Designing an antibody Fv against a Sinorhizobium DUF982 protein

The target is a DUF982 domain-containing protein from an unclassified Sinorhizobium, and the sequence used may be just one domain of it. The binder is an antibody Fv, made of heavy-chain and light-chain variable domains.

Target sequence: MEDRKPFDPLTFETGRKPGEWRDIGNTADVALWLMQEWRGDPDGEAYQTALKVCLWVLDGQLPADDAREAFKAALKEAGLFFRE

Starting design: VH: EVQLQQSGPELVQPGASVKISCKTSGYDITSSFMHWVKQSHGKSLEWIGGILPLVNFISYKQSFKDKATLTVDKSSSTAYMELNSLTSEDSAVYYCATVRRGYWGQGTLVTVSA VL: DILLTQSPAILSVSPGERVSFSCRASQSFTYRFHWFQQRINGSPRLLIEYISNLVSGIPSRFSGSGSGTDFTLTINSVESEDIADYYCQQNDVFLMTFGSGTKLEIK

The site is mostly helical, with nonpolar target residues Ala28, Ala31, Leu32, Met35, Leu51, Leu55, Trp56 and Leu58 alongside polar Gln48, Lys52 and Asp59. Loops add Asp3, Arg4 and Gln61. Numbering runs sequentially along each chain. All structures and outcomes here come from computational predictions of the interface, and none is measured.

Q: True or false: heavy-chain V99L with light-chain F33L would raise predicted affinity for the target.

A: True, predicted affinity goes up, and both changes are kept. Heavy-chain Val99 in CDR-H3 has no steady target contact, while the longer leucine just grazes the target's Asp59. Light-chain position 33 in CDR-L1 makes no steady contact with either side chain. These contacts do little to explain the gain.

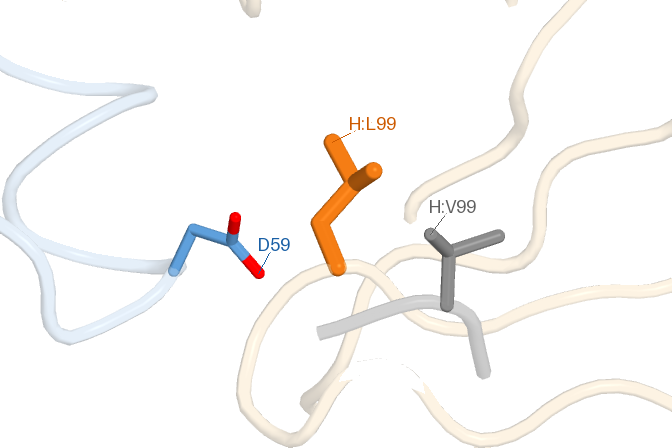
Heavy-chain V99L near the target's Asp59, with the old side chain gray, the new one orange and target residues blue. Here and below, any dashes link polar atoms that lie close in one sampled model; only those that persist from model to model count as bonds in the text.

Q: If the heavy-chain D28N variant were built, would it be expected to outbind the best design so far?

A: Most likely, yes, and the change is carried forward. Asp28 in CDR-H1 holds a negative charge close to the target's negative Asp3. Asparagine is similar in size but neutral, and it hydrogen-bonds to Asp3. The gain probably comes from turning a repulsion into an attraction.

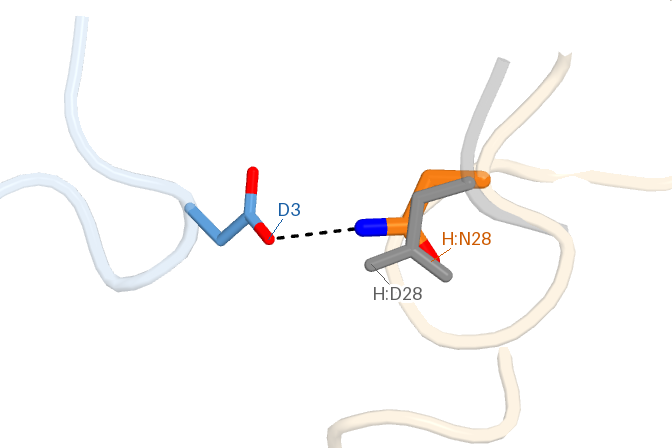
Heavy-chain D28N beside the target's Asp3.

Q: What is the predicted effect of heavy-chain L52Y/V55G on complex formation?

A: It is predicted to be strongly disfavored, so the pair is dropped. In CDR-H2, Leu52 rests on the target's Leu58, and Val55 sits among Ala28, Ala31, Leu32, Met35 and Leu58. The variant cannot be placed reliably on the target. Glycine removes a nonpolar side chain and tyrosine adds bulk, and either could spoil the fit.

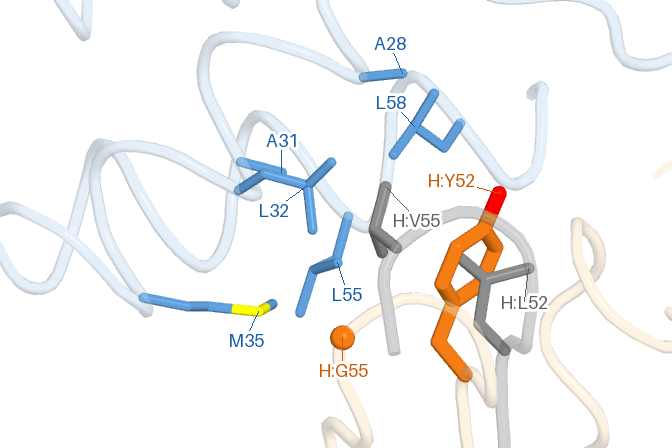
Heavy-chain V55G and L52Y with the target's Ala28, Ala31, Leu32, Met35, Leu55 and Leu58.

Q: How should heavy-chain V55L rank against the best design so far in predicted binding?

A: Far below it, and valine stays. Leucine is also nonpolar, yet again no trustworthy binding arrangement emerges. The patch around the target's Leu32 and Met35 seems to need a particular shape, which compact valine supplies and longer, differently branched leucine does not.

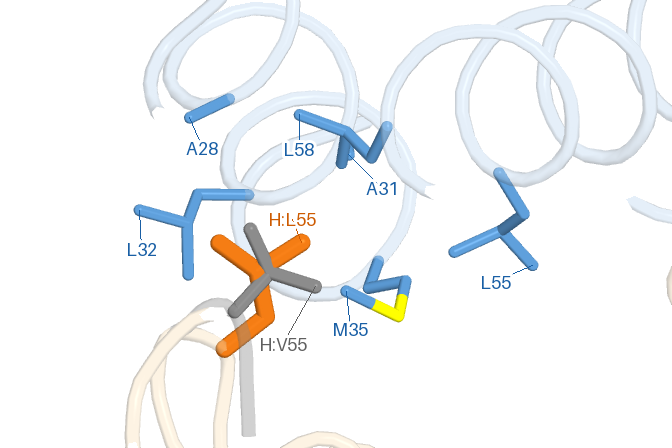
Heavy-chain V55L laid onto the earlier design's pose, among the target's Ala28, Ala31, Leu32, Met35, Leu55 and Leu58.

Q: Would light-chain F29V/N91D hurt how the binder sticks to the target?

A: No, it is predicted to help, and both changes are adopted. Position 29 in CDR-L1 has no steady target contact before or after. In CDR-L3, Asn91 hydrogen-bonds to the target's Gln61, whereas Asp91 only brushes Trp56.

Elsewhere, heavy-chain Phe33 gains a backbone hydrogen bond to the target's Asp59. Heavy-chain Ser31 loses its hydrogen bond to Asp3, heavy-chain Leu54 leaves Ala28, and light-chain Phe94 leaves Leu55. This mixed picture gives no clear reason for the improvement.

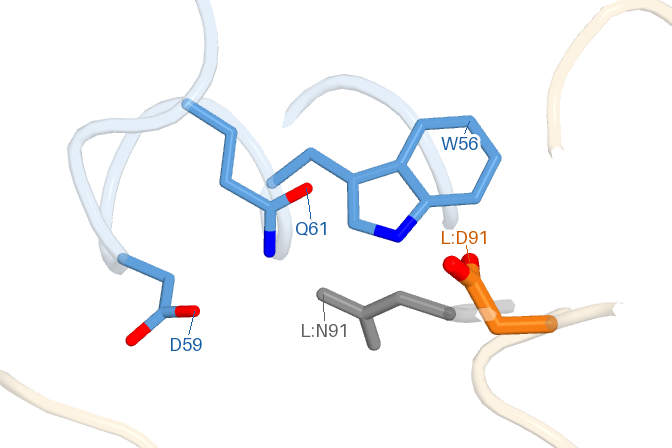
Light-chain N91D with the target's Trp56, Asp59 and Gln61.

Q: True or false: heavy-chain S32H with light-chain V93T would boost predicted affinity.

A: False; predicted affinity falls, and the pair is not kept. In CDR-H1, His32 packs against the target's Asp59, which serine only skims. In CDR-L3, Val93 lies on the target's Lys52, Leu55 and Trp56, but threonine keeps only a faint touch on Lys52. Light-chain Asp92 also trades its salt bridge to Lys52 for a backbone hydrogen bond. Putting a hydroxyl against this greasy surface may be the cost, though the variant does not separate the two changes.

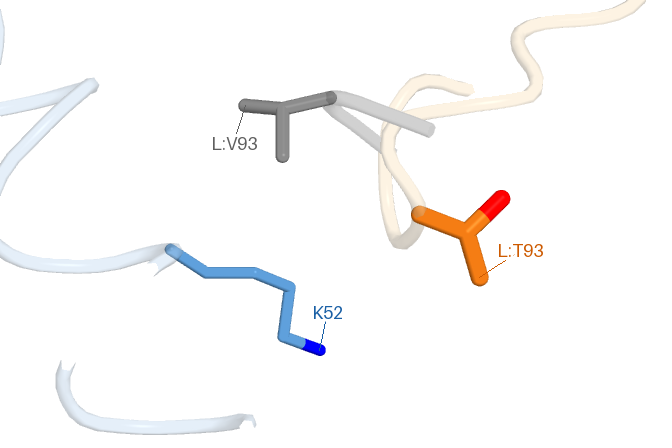
Light-chain V93T near the target's Lys52, with the old binder laid onto the new pose.

Q: Assuming heavy-chain L52F/R100E were made, would it beat the best design so far at binding?

A: Probably not; it is predicted to fall far short and is discarded. The binder takes a different pose. Leu52 packs on the target's Leu55 and Leu58, but Phe52 lands on Met35 and Leu51. Arg100 in CDR-H3 lies against Gln61, but Glu100 ends up against Glu37, another acid. The larger ring, the reversed charge or both may upset the original fit.

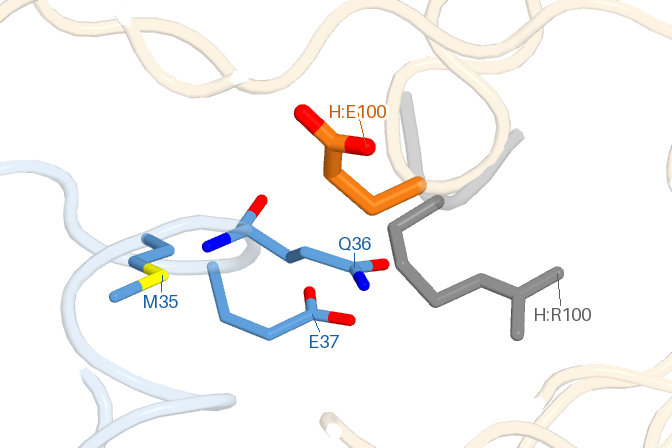
Heavy-chain R100E with the target's Met35, Gln36 and Glu37, the old binder laid onto the new pose.

Q: What should heavy-chain S32H with light-chain N53T do to complex formation?

A: It is predicted to leave complex formation about the same, and neither change is taken up. Histidine again makes fuller contact with the target's Asp59 than serine does, with no evident benefit. Position 53 in CDR-L2 has no steady target contact as asparagine or threonine.

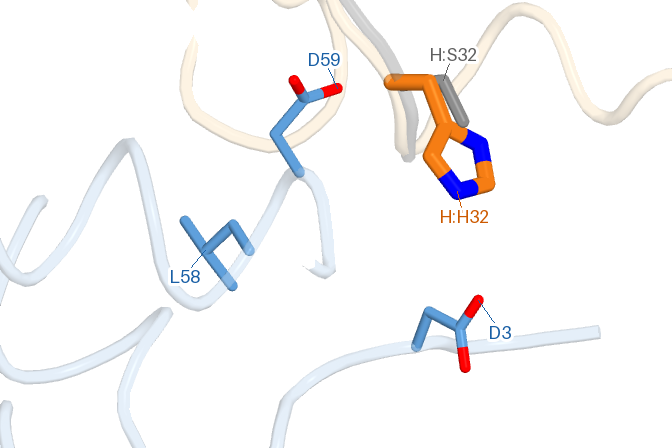
Heavy-chain S32H with the target's Asp3, Leu58 and Asp59.

Q: Where does heavy-chain S31G/F57V rank against the best design so far in modelled binding?

A: Below it, so the pair is set aside. Ser31 in CDR-H1 packs against the target's Asp3, while glycine merely grazes Leu58 and Asp59. Val57 in CDR-H2 still reaches Met35 and Leu55, as phenylalanine does. The target's Leu55 loses heavy-chain Phe33 and gains light-chain Phe94. Both changes shrink a side chain, so thinner packing is a plausible cause.

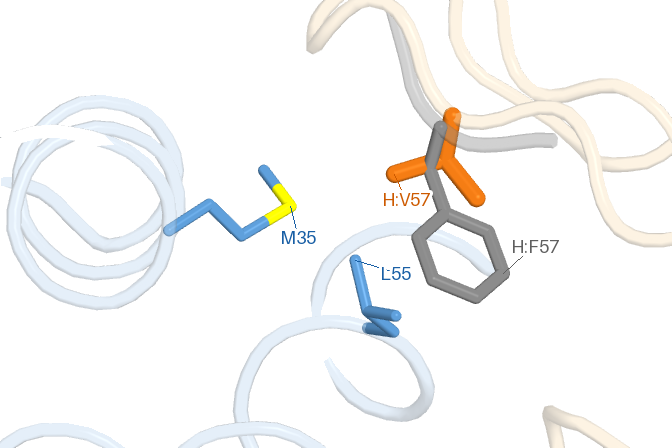
Heavy-chain F57V against the target's Met35 and Leu55.

Q: Would heavy-chain S31Y weaken the binder's hold on the target?

A: Yes, it is predicted to hurt badly, and serine stays. Tyrosine keeps the contact with the target's Asp3 and adds one with Glu2, so lost contact does not explain the drop. A large aromatic ring may be a poor match for this acidic end of the target.

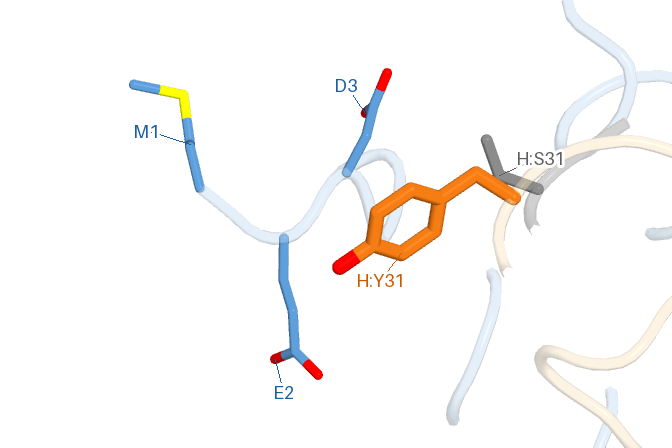
Heavy-chain S31Y beside the target's Met1, Glu2 and Asp3.

Q: True or false: light-chain R32F/F94K would increase computed affinity.

A: False; computed affinity goes down, and the variant is dropped. Arg32 in CDR-L1 lies against the target's Trp56 and hydrogen-bonds to Gln61. Phenylalanine keeps the packing but cannot make that bond. In CDR-L3, Phe94 covers the target's Leu51 and Lys52, whereas lysine finds no steady contact, perhaps because Lys52 repels it. Either loss could matter.

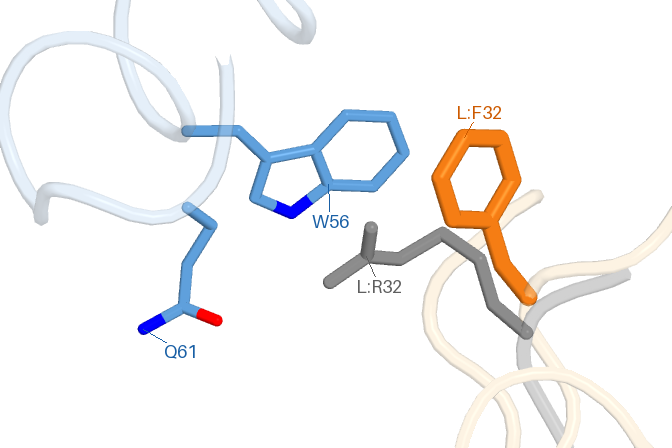
Light-chain R32F with the target's Trp56 and Gln61.

Q: If a variant carried heavy-chain L54Q and light-chain D92E, would it outdo the best design so far at binding?

A: Probably not; it is predicted to fall short and is not adopted. Leu54 in CDR-H2 packs on the target's Asp3, while glutamine packs on Glu2 and hydrogen-bonds to both Glu2 and the Asp3 backbone. In CDR-L3, Glu92 keeps the salt bridge to the target's Lys52, with a backbone hydrogen bond in place of aspartate's packing.

However, light-chain Val93 comes away from Lys52, Leu55 and Trp56. Heavy-chain Phe33 and light-chain Asp91 gain contact with Trp56, and light-chain Phe94 with Leu55, but the new contacts apparently do not make up for it.

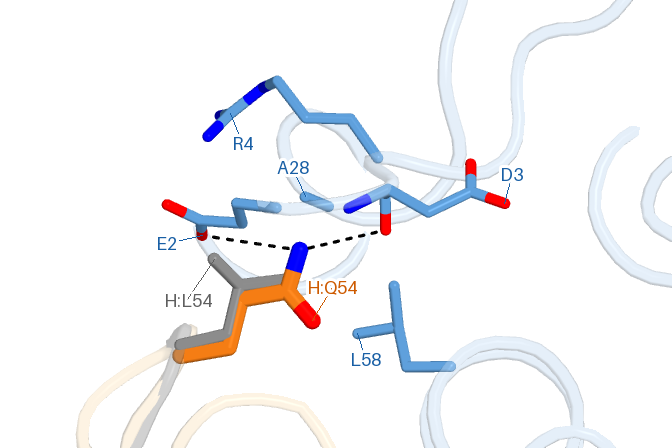
Heavy-chain L54Q with the target's Glu2, Asp3, Arg4, Ala28 and Leu58.

Q: How is light-chain D92Y predicted to affect complex formation?

A: The prediction is strongly unfavorable, so aspartate stays. Asp92 packs against the target's Lys52 and forms a salt bridge with it, while neutral tyrosine only brushes Lys52 and Trp56. Light-chain Val93 again loses its packing, though light-chain Phe94 gains Leu55. Losing the charge pair and unseating the neighboring valine probably both contribute.

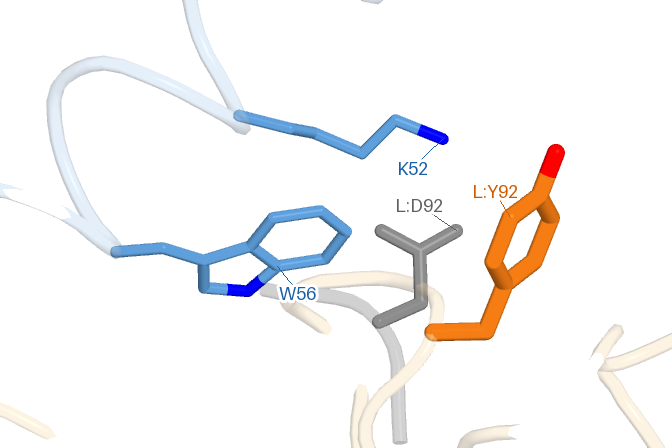
Light-chain D92Y near the target's Lys52 and Trp56.

Q: How should heavy-chain R100G with light-chain V93T rank against the best design so far in predicted binding?

A: Below it, and neither change is kept. Gly100 gives up arginine's contact with the target's Gln61, and Thr93 gives up valine's with Lys52, Leu55 and Trp56. The salt bridge from light-chain Asp92 disappears too, as in the earlier V93T variant. Light-chain Phe94 shifts from Leu51 toward Leu55 and Trp56, and heavy-chain Leu54 regains Ala28, evidently without offsetting the losses.

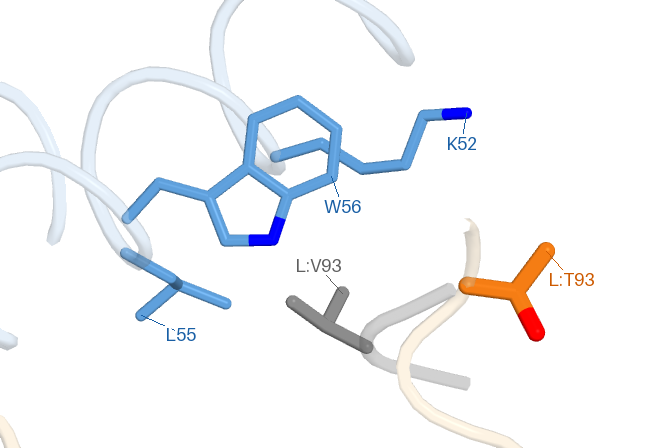
Light-chain V93T with the target's Lys52, Leu55 and Trp56.

Q: Would heavy-chain N56D harm binding to the target?

A: No, the prediction shows no real effect, and asparagine is retained. Although position 56 lies between Val55 and Phe57 in CDR-H2, neither side chain there makes steady target contact, which may be why the added charge is tolerated.

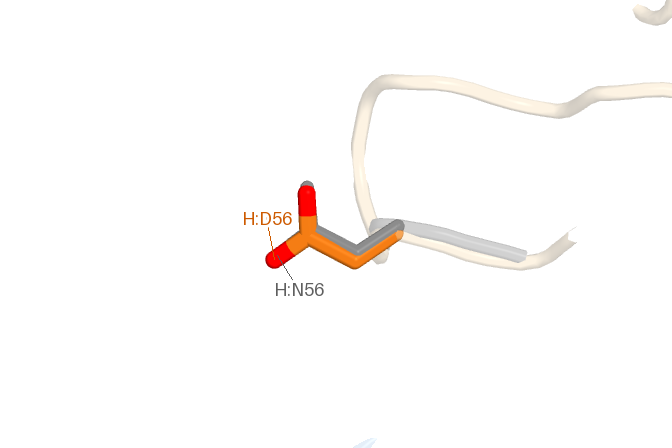
Heavy-chain N56D, with no target residue near enough to draw.

Q: True or false: light-chain L54S would improve predicted affinity.

A: False; predicted affinity stays about level, and the change is not kept. This CDR-L2 position has no lasting contact with the target as leucine or serine, consistent with its size and polarity mattering little here.

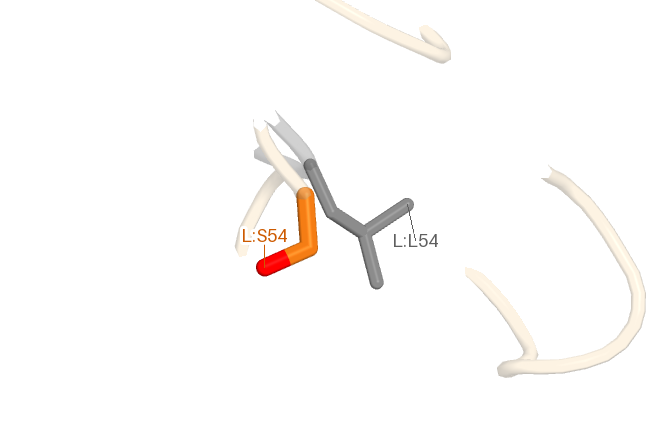
Light-chain L54S, with no target residue close enough to show.

Q: Assuming heavy-chain S32H were built alone, would it bind better than the best design so far?

A: Probably not; the two are predicted to be about even, and serine remains. Histidine once more turns a light touch on the target's Asp59 into packing, without a gain. Its neutrality alone suggests that light-chain V93T causes the drop when the two are combined.

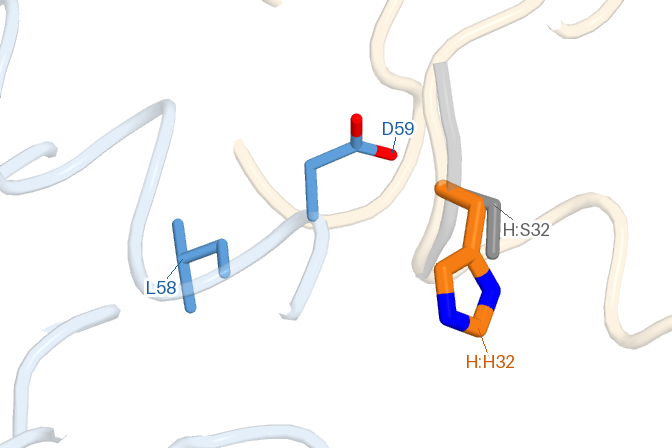
Heavy-chain S32H beside the target's Leu58 and Asp59.

The best design overall carries heavy-chain D28N/V99L and light-chain F29V/F33L/N91D. It is predicted to bind far better than the starting design, and its interface is modelled with confidence. Of these changes, only D28N is tested alone.

Final design: VH: EVQLQQSGPELVQPGASVKISCKTSGYNITSSFMHWVKQSHGKSLEWIGGILPLVNFISYKQSFKDKATLTVDKSSSTAYMELNSLTSEDSAVYYCATLRRGYWGQGTLVTVSA VL: DILLTQSPAILSVSPGERVSFSCRASQSVTYRLHWFQQRINGSPRLLIEYISNLVSGIPSRFSGSGSGTDFTLTINSVESEDIADYYCQQDDVFLMTFGSGTKLEIK

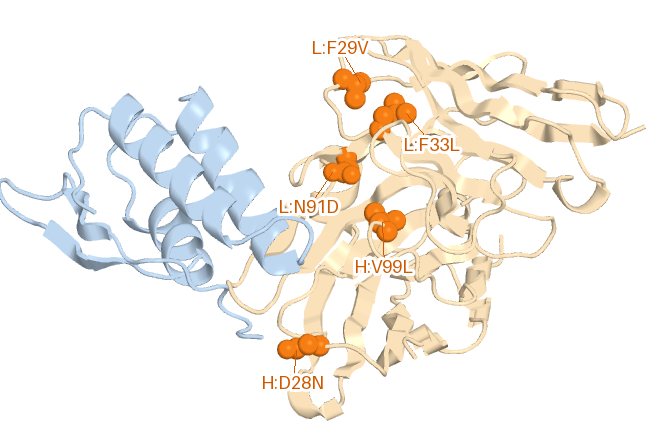
The whole final complex, with the target pale blue, the binder pale orange and side chains that differ from the start as orange spheres.

For this target, the predictions favor closely fitted nonpolar side chains over the helices. Heavy-chain position 55 needs a compact valine against the target's Ala28, Leu32, Met35 and Leu58, supported by heavy-chain Phe33, Leu52 and Phe57 around the target's Leu55. Light-chain Val93 and Phe94 cover the stretch from the target's Leu51 to Trp56.

Around that core, they favor an aspartate at light-chain position 92 to pair with the target's Lys52, and a neutral hydrogen-bonding residue at heavy-chain position 28 facing Asp3, with small Ser31 nearby. The target's Gln61 is met by hydrogen bonds from light-chain Arg32 and Tyr50 and by packing from heavy-chain Arg100.

The predictions argue against a negative charge at heavy-chain position 28, extra bulk at heavy-chain position 31 or 55, an aromatic ring in place of light-chain Asp92, and changes that pull light-chain Val93 off the target. Added contacts alone do not ensure better predicted binding.